Interviewer: The target is the bacterial XisI protein.

Target sequence: MDKLNQYQTIIQDLLLEHAKTKPAYGDIEVDVSFDAERHHYQIWHTGWLQKRWVHHCPMHFTIRNNKIWLLANSTEYDLAQELVEQGVPKQDIVLGFHPSYMRELSDYAVG

Starting binder: SLSPEEQEDQFKRIAKLMPELKKKLKENPGTELGKETQELIEKLKKFVTNPGLSKHFGEVEKEIKDFLAQ

Folding the sequences together gives this model.
């Protein structure tokens, strides 16, 4: 299994595991959305919380140039560390939700 | 959650504090002060790695600023 396929599998398994946890309040659906052709892997929350329509992507990964880009994490989970625990080297992880000056402050790759 | 403007402000404050802590660590190798500095660096790194923790930043920022003011 090449690196791209390995990382895709790691991301999908990680998101499927997180998708098992549903918000405690509201009528909220939790769905995964995987686009393996363009390498976008997402969790979505949709539904009604009282009178508010919830439409929110708490987790989003993409793969670019054989690196995993973390594009969204609005949760308290340390998703980058979870990738490291699954064998992804820190130099193959980019905190894509940060501008360059913030990426330089982390132990992960700048790009 | 934070607005884009609030998030950028938080990032700027983190980027300002991190070099100050790293300088203090370099100046205090192998000391109790150095150990405390390293612990604060690791706390601050959590907010760099995980923006979802943003609501907890104010407490850690105050702790770091109080520490640096000593």
């Amino acid at each position: 299994m090449d690196k791209l396929n390995q990382y895709q599998t790691i991301i999908q398994d990680l998101l499927l595991e997180h998708a098992k946890t549903k918000p405690a309040y509201g009528d909220i659906e939790v769905d995964v959305s995987f686009d393996a052709e363009r390498h976008h892997y997402q969790i979505w929350h949709t539904g009604w919380l009282q009178k508010r329509w919830v439409h929110h992507c708490p987790m989003h990964f993409t793969i670019r140039n054989n690196k995993i880009w973390l594009l969204a994490n609005s949760t308290e989970y340390d998703l980058a560390q979870e990738l490291v625990e699954q064998g992804v080297p820190k130099q193959d992880i980019v905190l894509g939700f940060h501008p360059s000056y913030m990426r330089e402050l982390s132990d992960y790759a700048v790009g | 959650s934070l607005s884009p403007e609030e998030q950028e402000d938080q990032f700027k404050r983190i980027a300002k504090l991190m070099p100050e802590l790293k300088k203090k660590l370099k100046e205090n190798p192998g000391t109790e002060l150095g150990k405390e500095t390293q612990e604060l660096i690791e706390k601050l790194k959590k907010f760099v790695t995980n923006p979802g923790l943003s609501k907890h930043f104010g407490e850690v920022e105050k702790e770091i600023k109080d520490f640096l003011a000593q």

Designer: All structures and binding changes here are computed predictions, not laboratory measurements.

Interviewer: In the binder's first and second helices, F11 rests against target H98, P99 and M102, and V48 against target M102, L105 and S106. What's the binding outcome of F11R+V48A?

Designer: No meaningful predicted shift, so the starting design remains the baseline. R11 keeps the same partners, probably through its long carbon stem. A48 loses the packing but retains a backbone hydrogen bond to target H98.

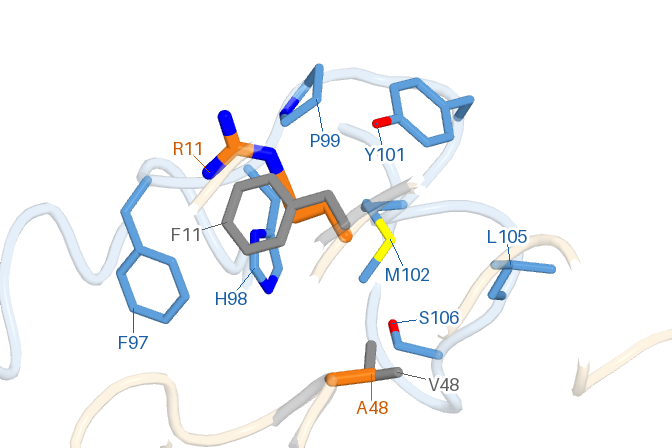
F11R+V48A near H98, M102 and L105, with old side chains gray, new ones orange and target residues blue. The close-ups each come from a single predicted structure, whose polar contacts are dashed; the text goes by what most predictions agree on, which may be fewer bonds.

Interviewer: Binder K45 forms a salt bridge with target D107, while N50, in the binder's loop, hydrogen-bonds to target N73 and the E76 and Y77 backbone. Say what K45R+N50S does to the interaction.

Designer: It loosens it in the prediction, leaving no reliable pose to inspect. Serine may be too short for those bonds, but either replacement could be responsible.

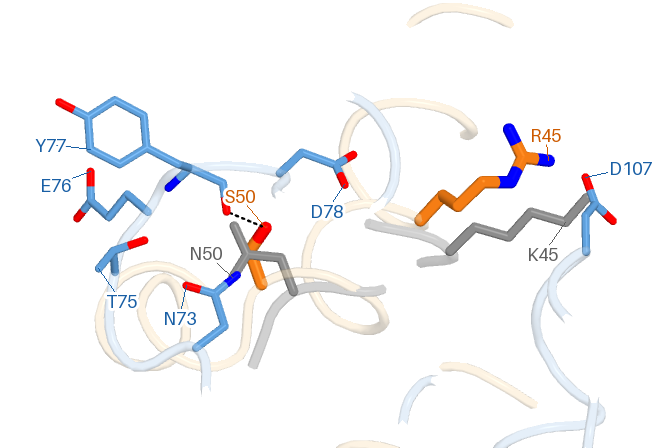
K45R+N50S with target N73, E76, Y77 and D107.

Interviewer: Binder T49 leans on target Y108, and P51 on target F97. Describe the consequence of T49M+P51T.

Designer: Decline, as modelled. The binder's placement becomes uncertain. Added bulk at 49 or lost rigidity at 51 might explain it.

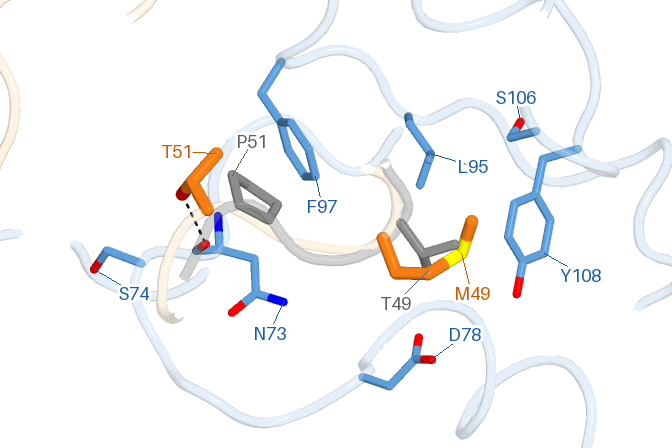
T49M+P51T with target F97 and Y108.

Interviewer: M18, in the binder's first helix, contacts target L105. Classify M18I+V48A, which also trims the valine beside target M102: enhancing, neutral or detrimental?

Designer: Predicted detrimental, with no dependable pose. V48A was tolerated alongside F11R, so suspicion falls on the shorter, branched isoleucine, though this doesn't isolate it.

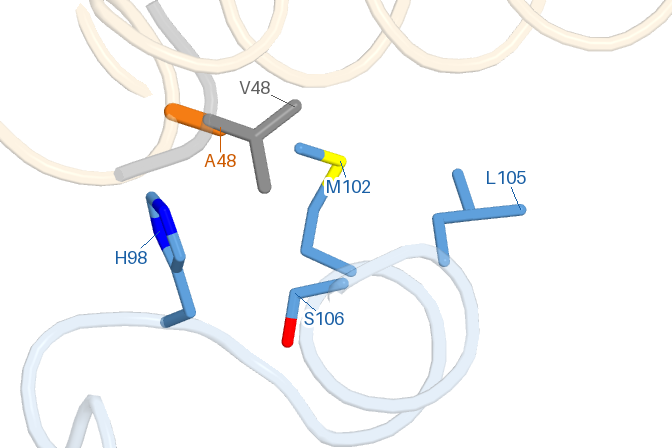
V48A with target M102, L105 and S106.

Interviewer: Predict the consequence of P51E alone, replacing the binder proline against target F97.

Designer: Probably weaker engagement, and the pose is unresolved. A flexible, charged side chain seems a poor substitute for a rigid, nonpolar ring against phenylalanine.

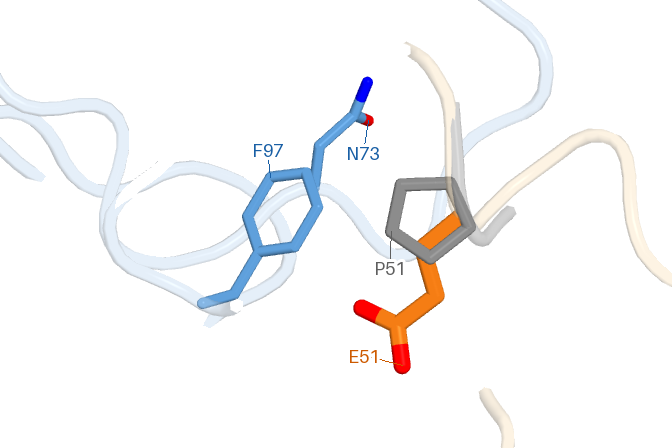
P51E with target N73 and F97.

Interviewer: Binder Q10 has no stable partner, whereas F11 lies on target H98, P99 and M102. Would Q10L+F11N disrupt binding?

Designer: No, predicted binding improves greatly, and this becomes the baseline. L10 still has no steady contact, and N11 keeps only target M102. The contacts don't explain the gain. Leucine may stabilize the helix, or a smaller residue at 11 may ease the fit.

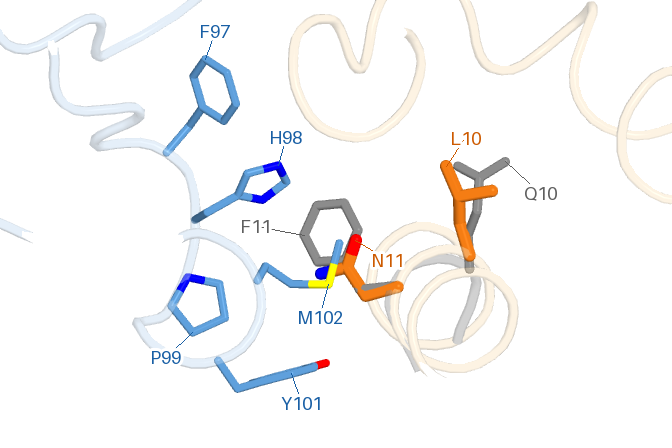
Q10L+F11N with target H98, P99 and M102.

Interviewer: Binder V48 still nestles against target M102, L105 and S106. What's the outcome of V48T?

Designer: A large predicted reduction. T48 keeps the backbone bond to target H98 but loses the packing, although binder P51 and G52 pick up target N73. Alanine shed that packing harmlessly alongside F11R, so the trouble may be threonine's hydroxyl in a largely nonpolar spot.

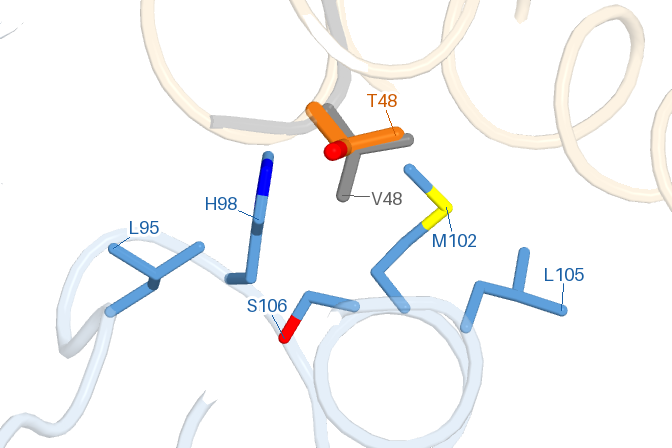
V48T with target H98, M102, L105 and S106.

Interviewer: Binder A15 grazes target Y101 and L105, and G52 skims the target loop from N73 to E76. What does A15D+G52E do?

Designer: It loosens the modelled interaction. D15 meets target Y101 and E52 meets S74, T75 and E76, while binder N50 loses its bond to N73. Negative charge beside an aromatic ring, or beside E76, may outweigh the added contact.

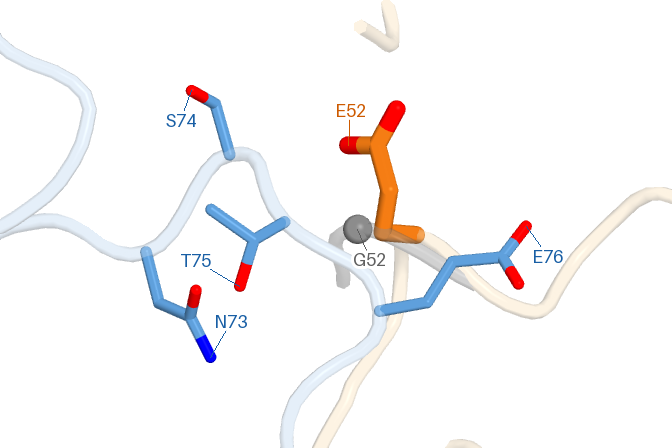
G52E with target S74, T75 and E76.

Interviewer: Binder N50 bonds to target N73 and the backbone of T75, E76 and Y77, and binder L53 rests on E76. N50S+L53K?

Designer: Unchanged, by prediction. S50 loses those bonds, but K53 bonds to the target's E76 backbone and binder T49 to target D78, perhaps compensating. The baseline stays.

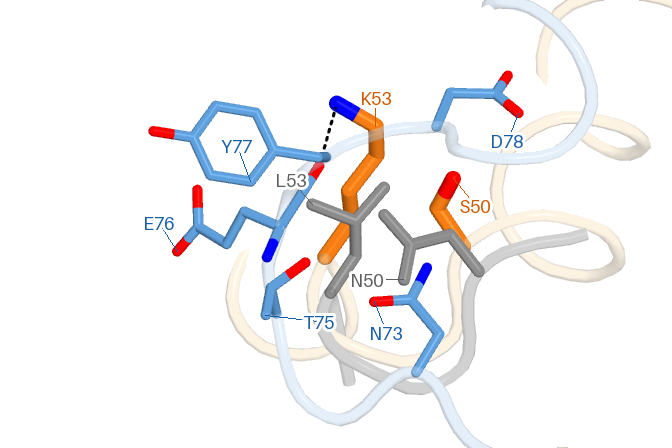
N50S+L53K with target N73, E76 and D78.

Interviewer: Binder A15 only brushes target Y101 and L105, and K45 pairs with target D107. How would you classify A15F+K45H?

Designer: Detrimental in the model. F15 packs against both neighbors, but H45 trades the salt bridge for a bond to the target's L105 backbone, and binder V48 loses M102 and S106. Lost charge pairing and crowding are both plausible causes.

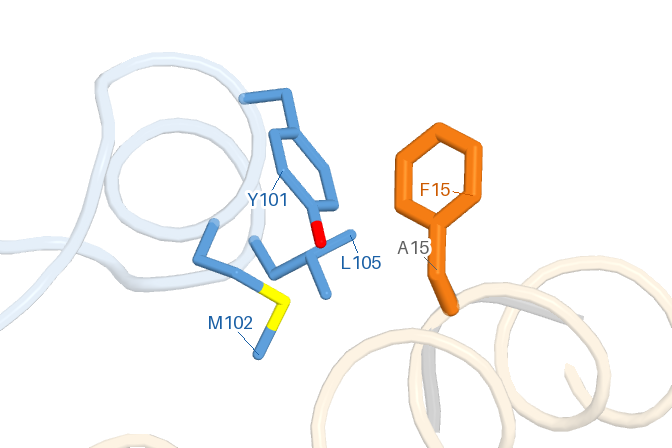
A15F with target Y101, M102 and L105.

Interviewer: Predict the consequence of T49V, where the binder's second helix meets target Y108.

Designer: Probably no change in engagement, so it isn't kept. Valine holds Y108, though binder K45 and V48 lose some packing. The two side chains are similar in shape, suggesting that the hydroxyl is dispensable.

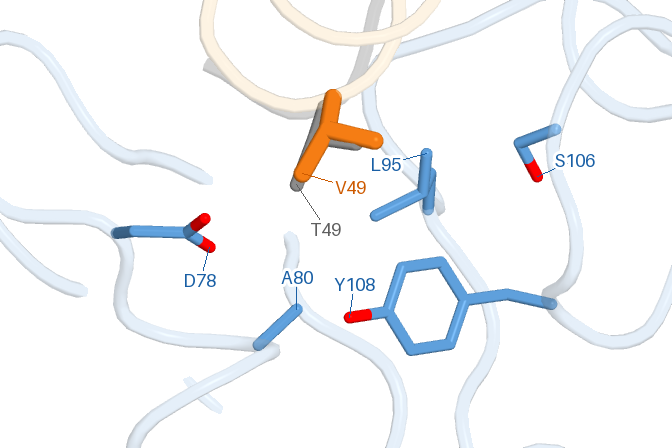
T49V with target L95, S106 and Y108.

Interviewer: Would T49Y+N50F disrupt binding, given binder T49's contact with target Y108 and N50's bonds to the target loop?

Designer: Yes, severely, in the prediction. Y49 adds target L95, S106 and a bond to the D107 backbone, while F50 lies on E76, Y77 and D78 without hydrogen bonding. The rings may be too bulky, and the lost bonds may contribute.

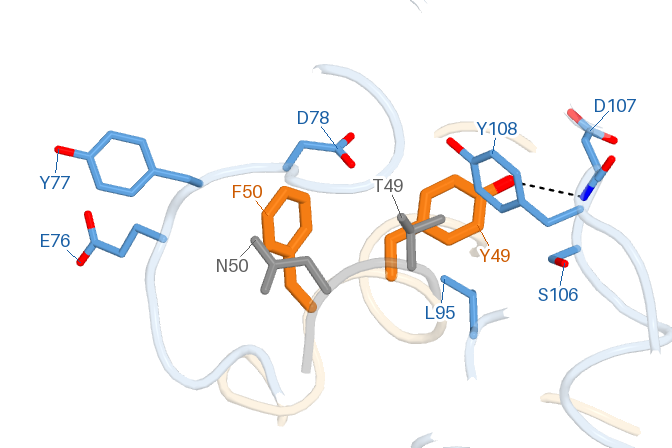
T49Y+N50F with target E76, Y77, S106 and Y108.

Interviewer: Binder N11 touches only target M102. What's the outcome of N11Q?

Designer: No meaningful computed shift, so N11 stays. The longer amide reaches target P99 and bonds to H98, and binder Q7 and G52 gain bonds to the target backbone. Extra contacts evidently needn't raise predicted affinity.

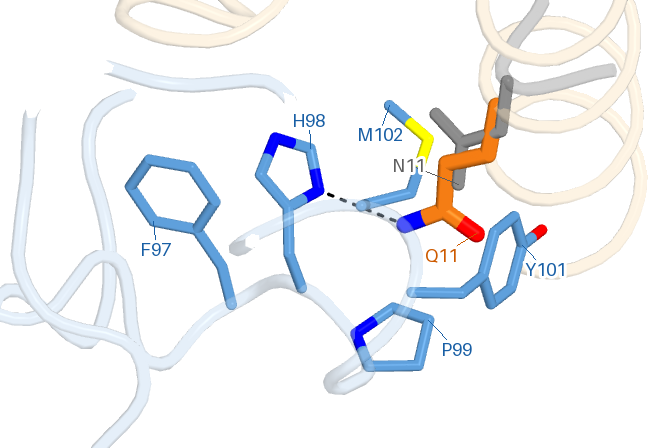
N11Q with target H98, P99 and M102.

Interviewer: Binder K12 has no lasting partner, while N50 bonds to the target loop. Say what K12A+N50P does.

Designer: It loosens the predicted interaction greatly. A12 just reaches target Y101, P50 scarcely meets N73 and Y77, and binder V48 loses L105. Proline cannot donate hydrogen bonds and may distort the binder's loop, though K12A could share the blame.

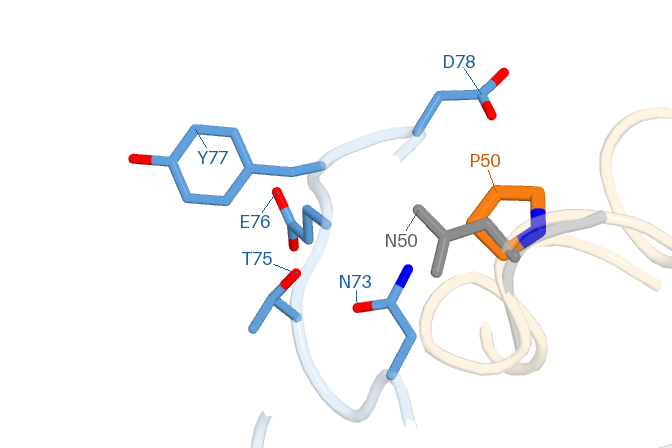
N50P with target N73, T75, E76 and Y77.

Interviewer: Binder L53 sits against target E76. A verdict on the effect of L53H?

Designer: None, as modelled, and the baseline holds. Histidine makes only glancing contact with E76, suggesting that this packing contributes little.

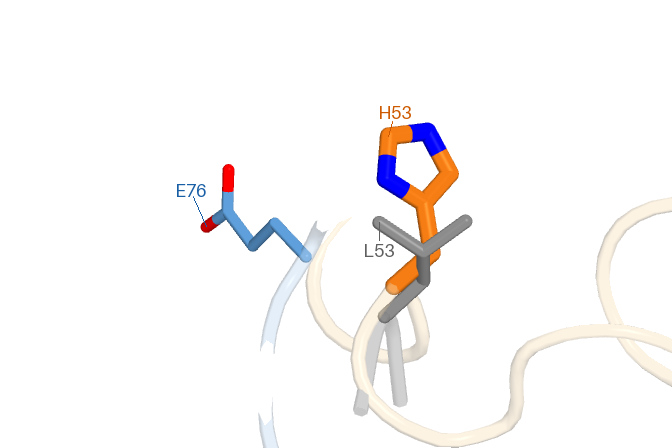
L53H with target E76.

Interviewer: Classify T49W, again at the binder threonine against target Y108.

Designer: Strongly detrimental, by prediction. W49 contacts target S106 and Y108, while binder K45 loses its packing on D107. Valine lost that packing without penalty, so tryptophan's bulk is the likelier problem, consistent with the variants carrying methionine or tyrosine here.

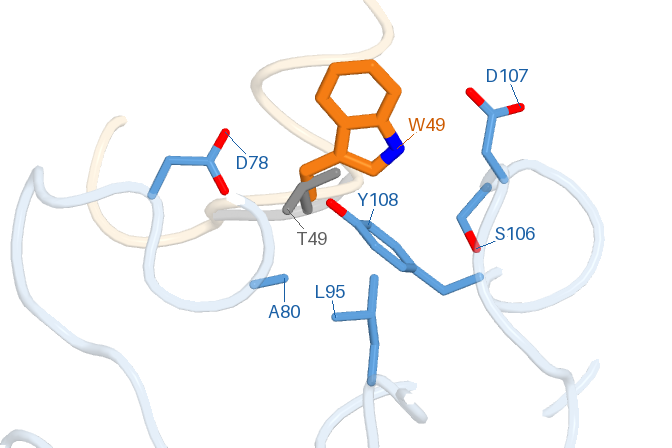
T49W with target S106, D107 and Y108.

Interviewer: Binder G52 lies lightly along target N73 to E76. Predict the consequence of G52N.

Designer: Probably stronger engagement, and it joins the baseline. N52 bonds to the target's N73 and T75 backbone and packs against S74 and T75. Binder N50 gives up its N73 bond but gains packing on E76. A neutral amide likely suits this exposed backbone without bringing glutamate's charge near E76.

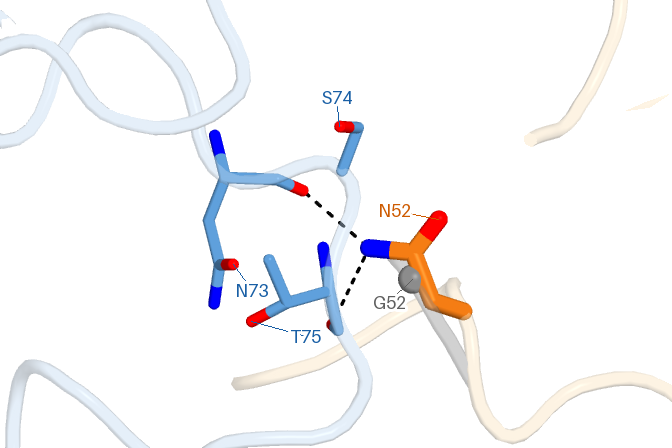
G52N with target N73, S74 and T75.

Interviewer: H56, in the binder's third helix, has no steady target contact in this baseline. Would H56Y disrupt binding?

Designer: No, predicted binding looks undisturbed, and histidine stays. Tyrosine finds no partner either, which probably explains the indifference.

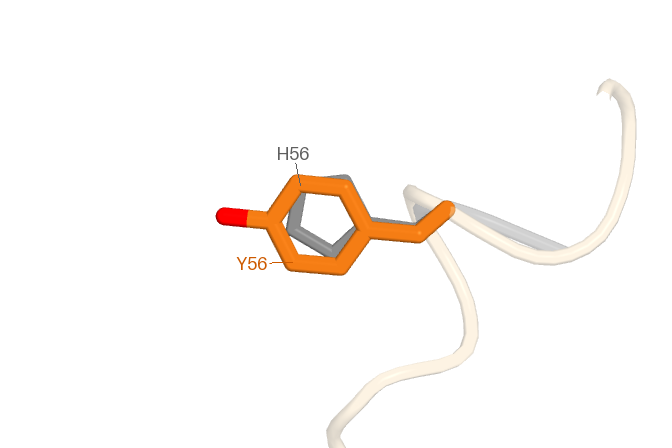
H56Y, with no target residue close enough to draw.

Interviewer: Which design comes out best?

Designer: The one carrying Q10L+F11N+G52N, with a confidently modelled interface and far better predicted binding than the start.

Final binder: SLSPEEQEDLNKRIAKLMPELKKKLKENPGTELGKETQELIEKLKKFVTNPNLSKHFGEVEKEIKDFLAQ

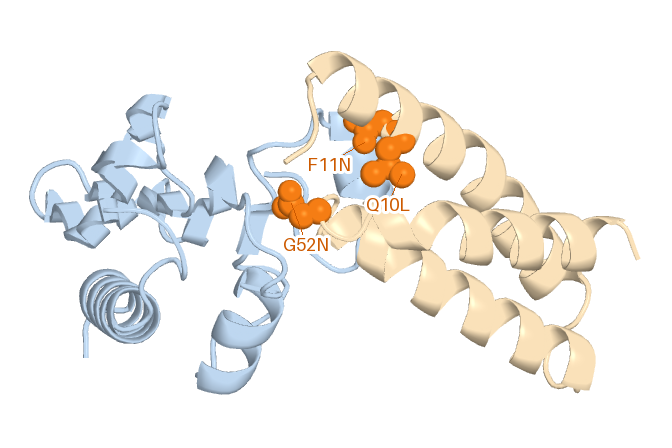
The final complex, with the target pale blue, the binder pale orange and changed side chains as orange spheres.

Interviewer: What does this target want from a binder?

Designer: The predictions favor nonpolar cover for the target's Y101, M102 and L105, supplied by binder I14, A15, M18 and V48. They favor leucine at 10 paired with an amide at 11, although their separate contributions are unknown.

The best design also keeps binder K45 opposite target D107, K55 opposite E76, and P51 against F97. Position 49 suits a compact threonine or valine against target Y108, and asparagines at 50 and 52 bond to the target loop's backbone. Binder positions 53 and 56 look tolerant.

The predictions argue against threonine at 48, bulk at 49 and glutamate at 51. Less certainly, because those replacements came in pairs, they disfavor rings at 50 and acids at 15 or 52.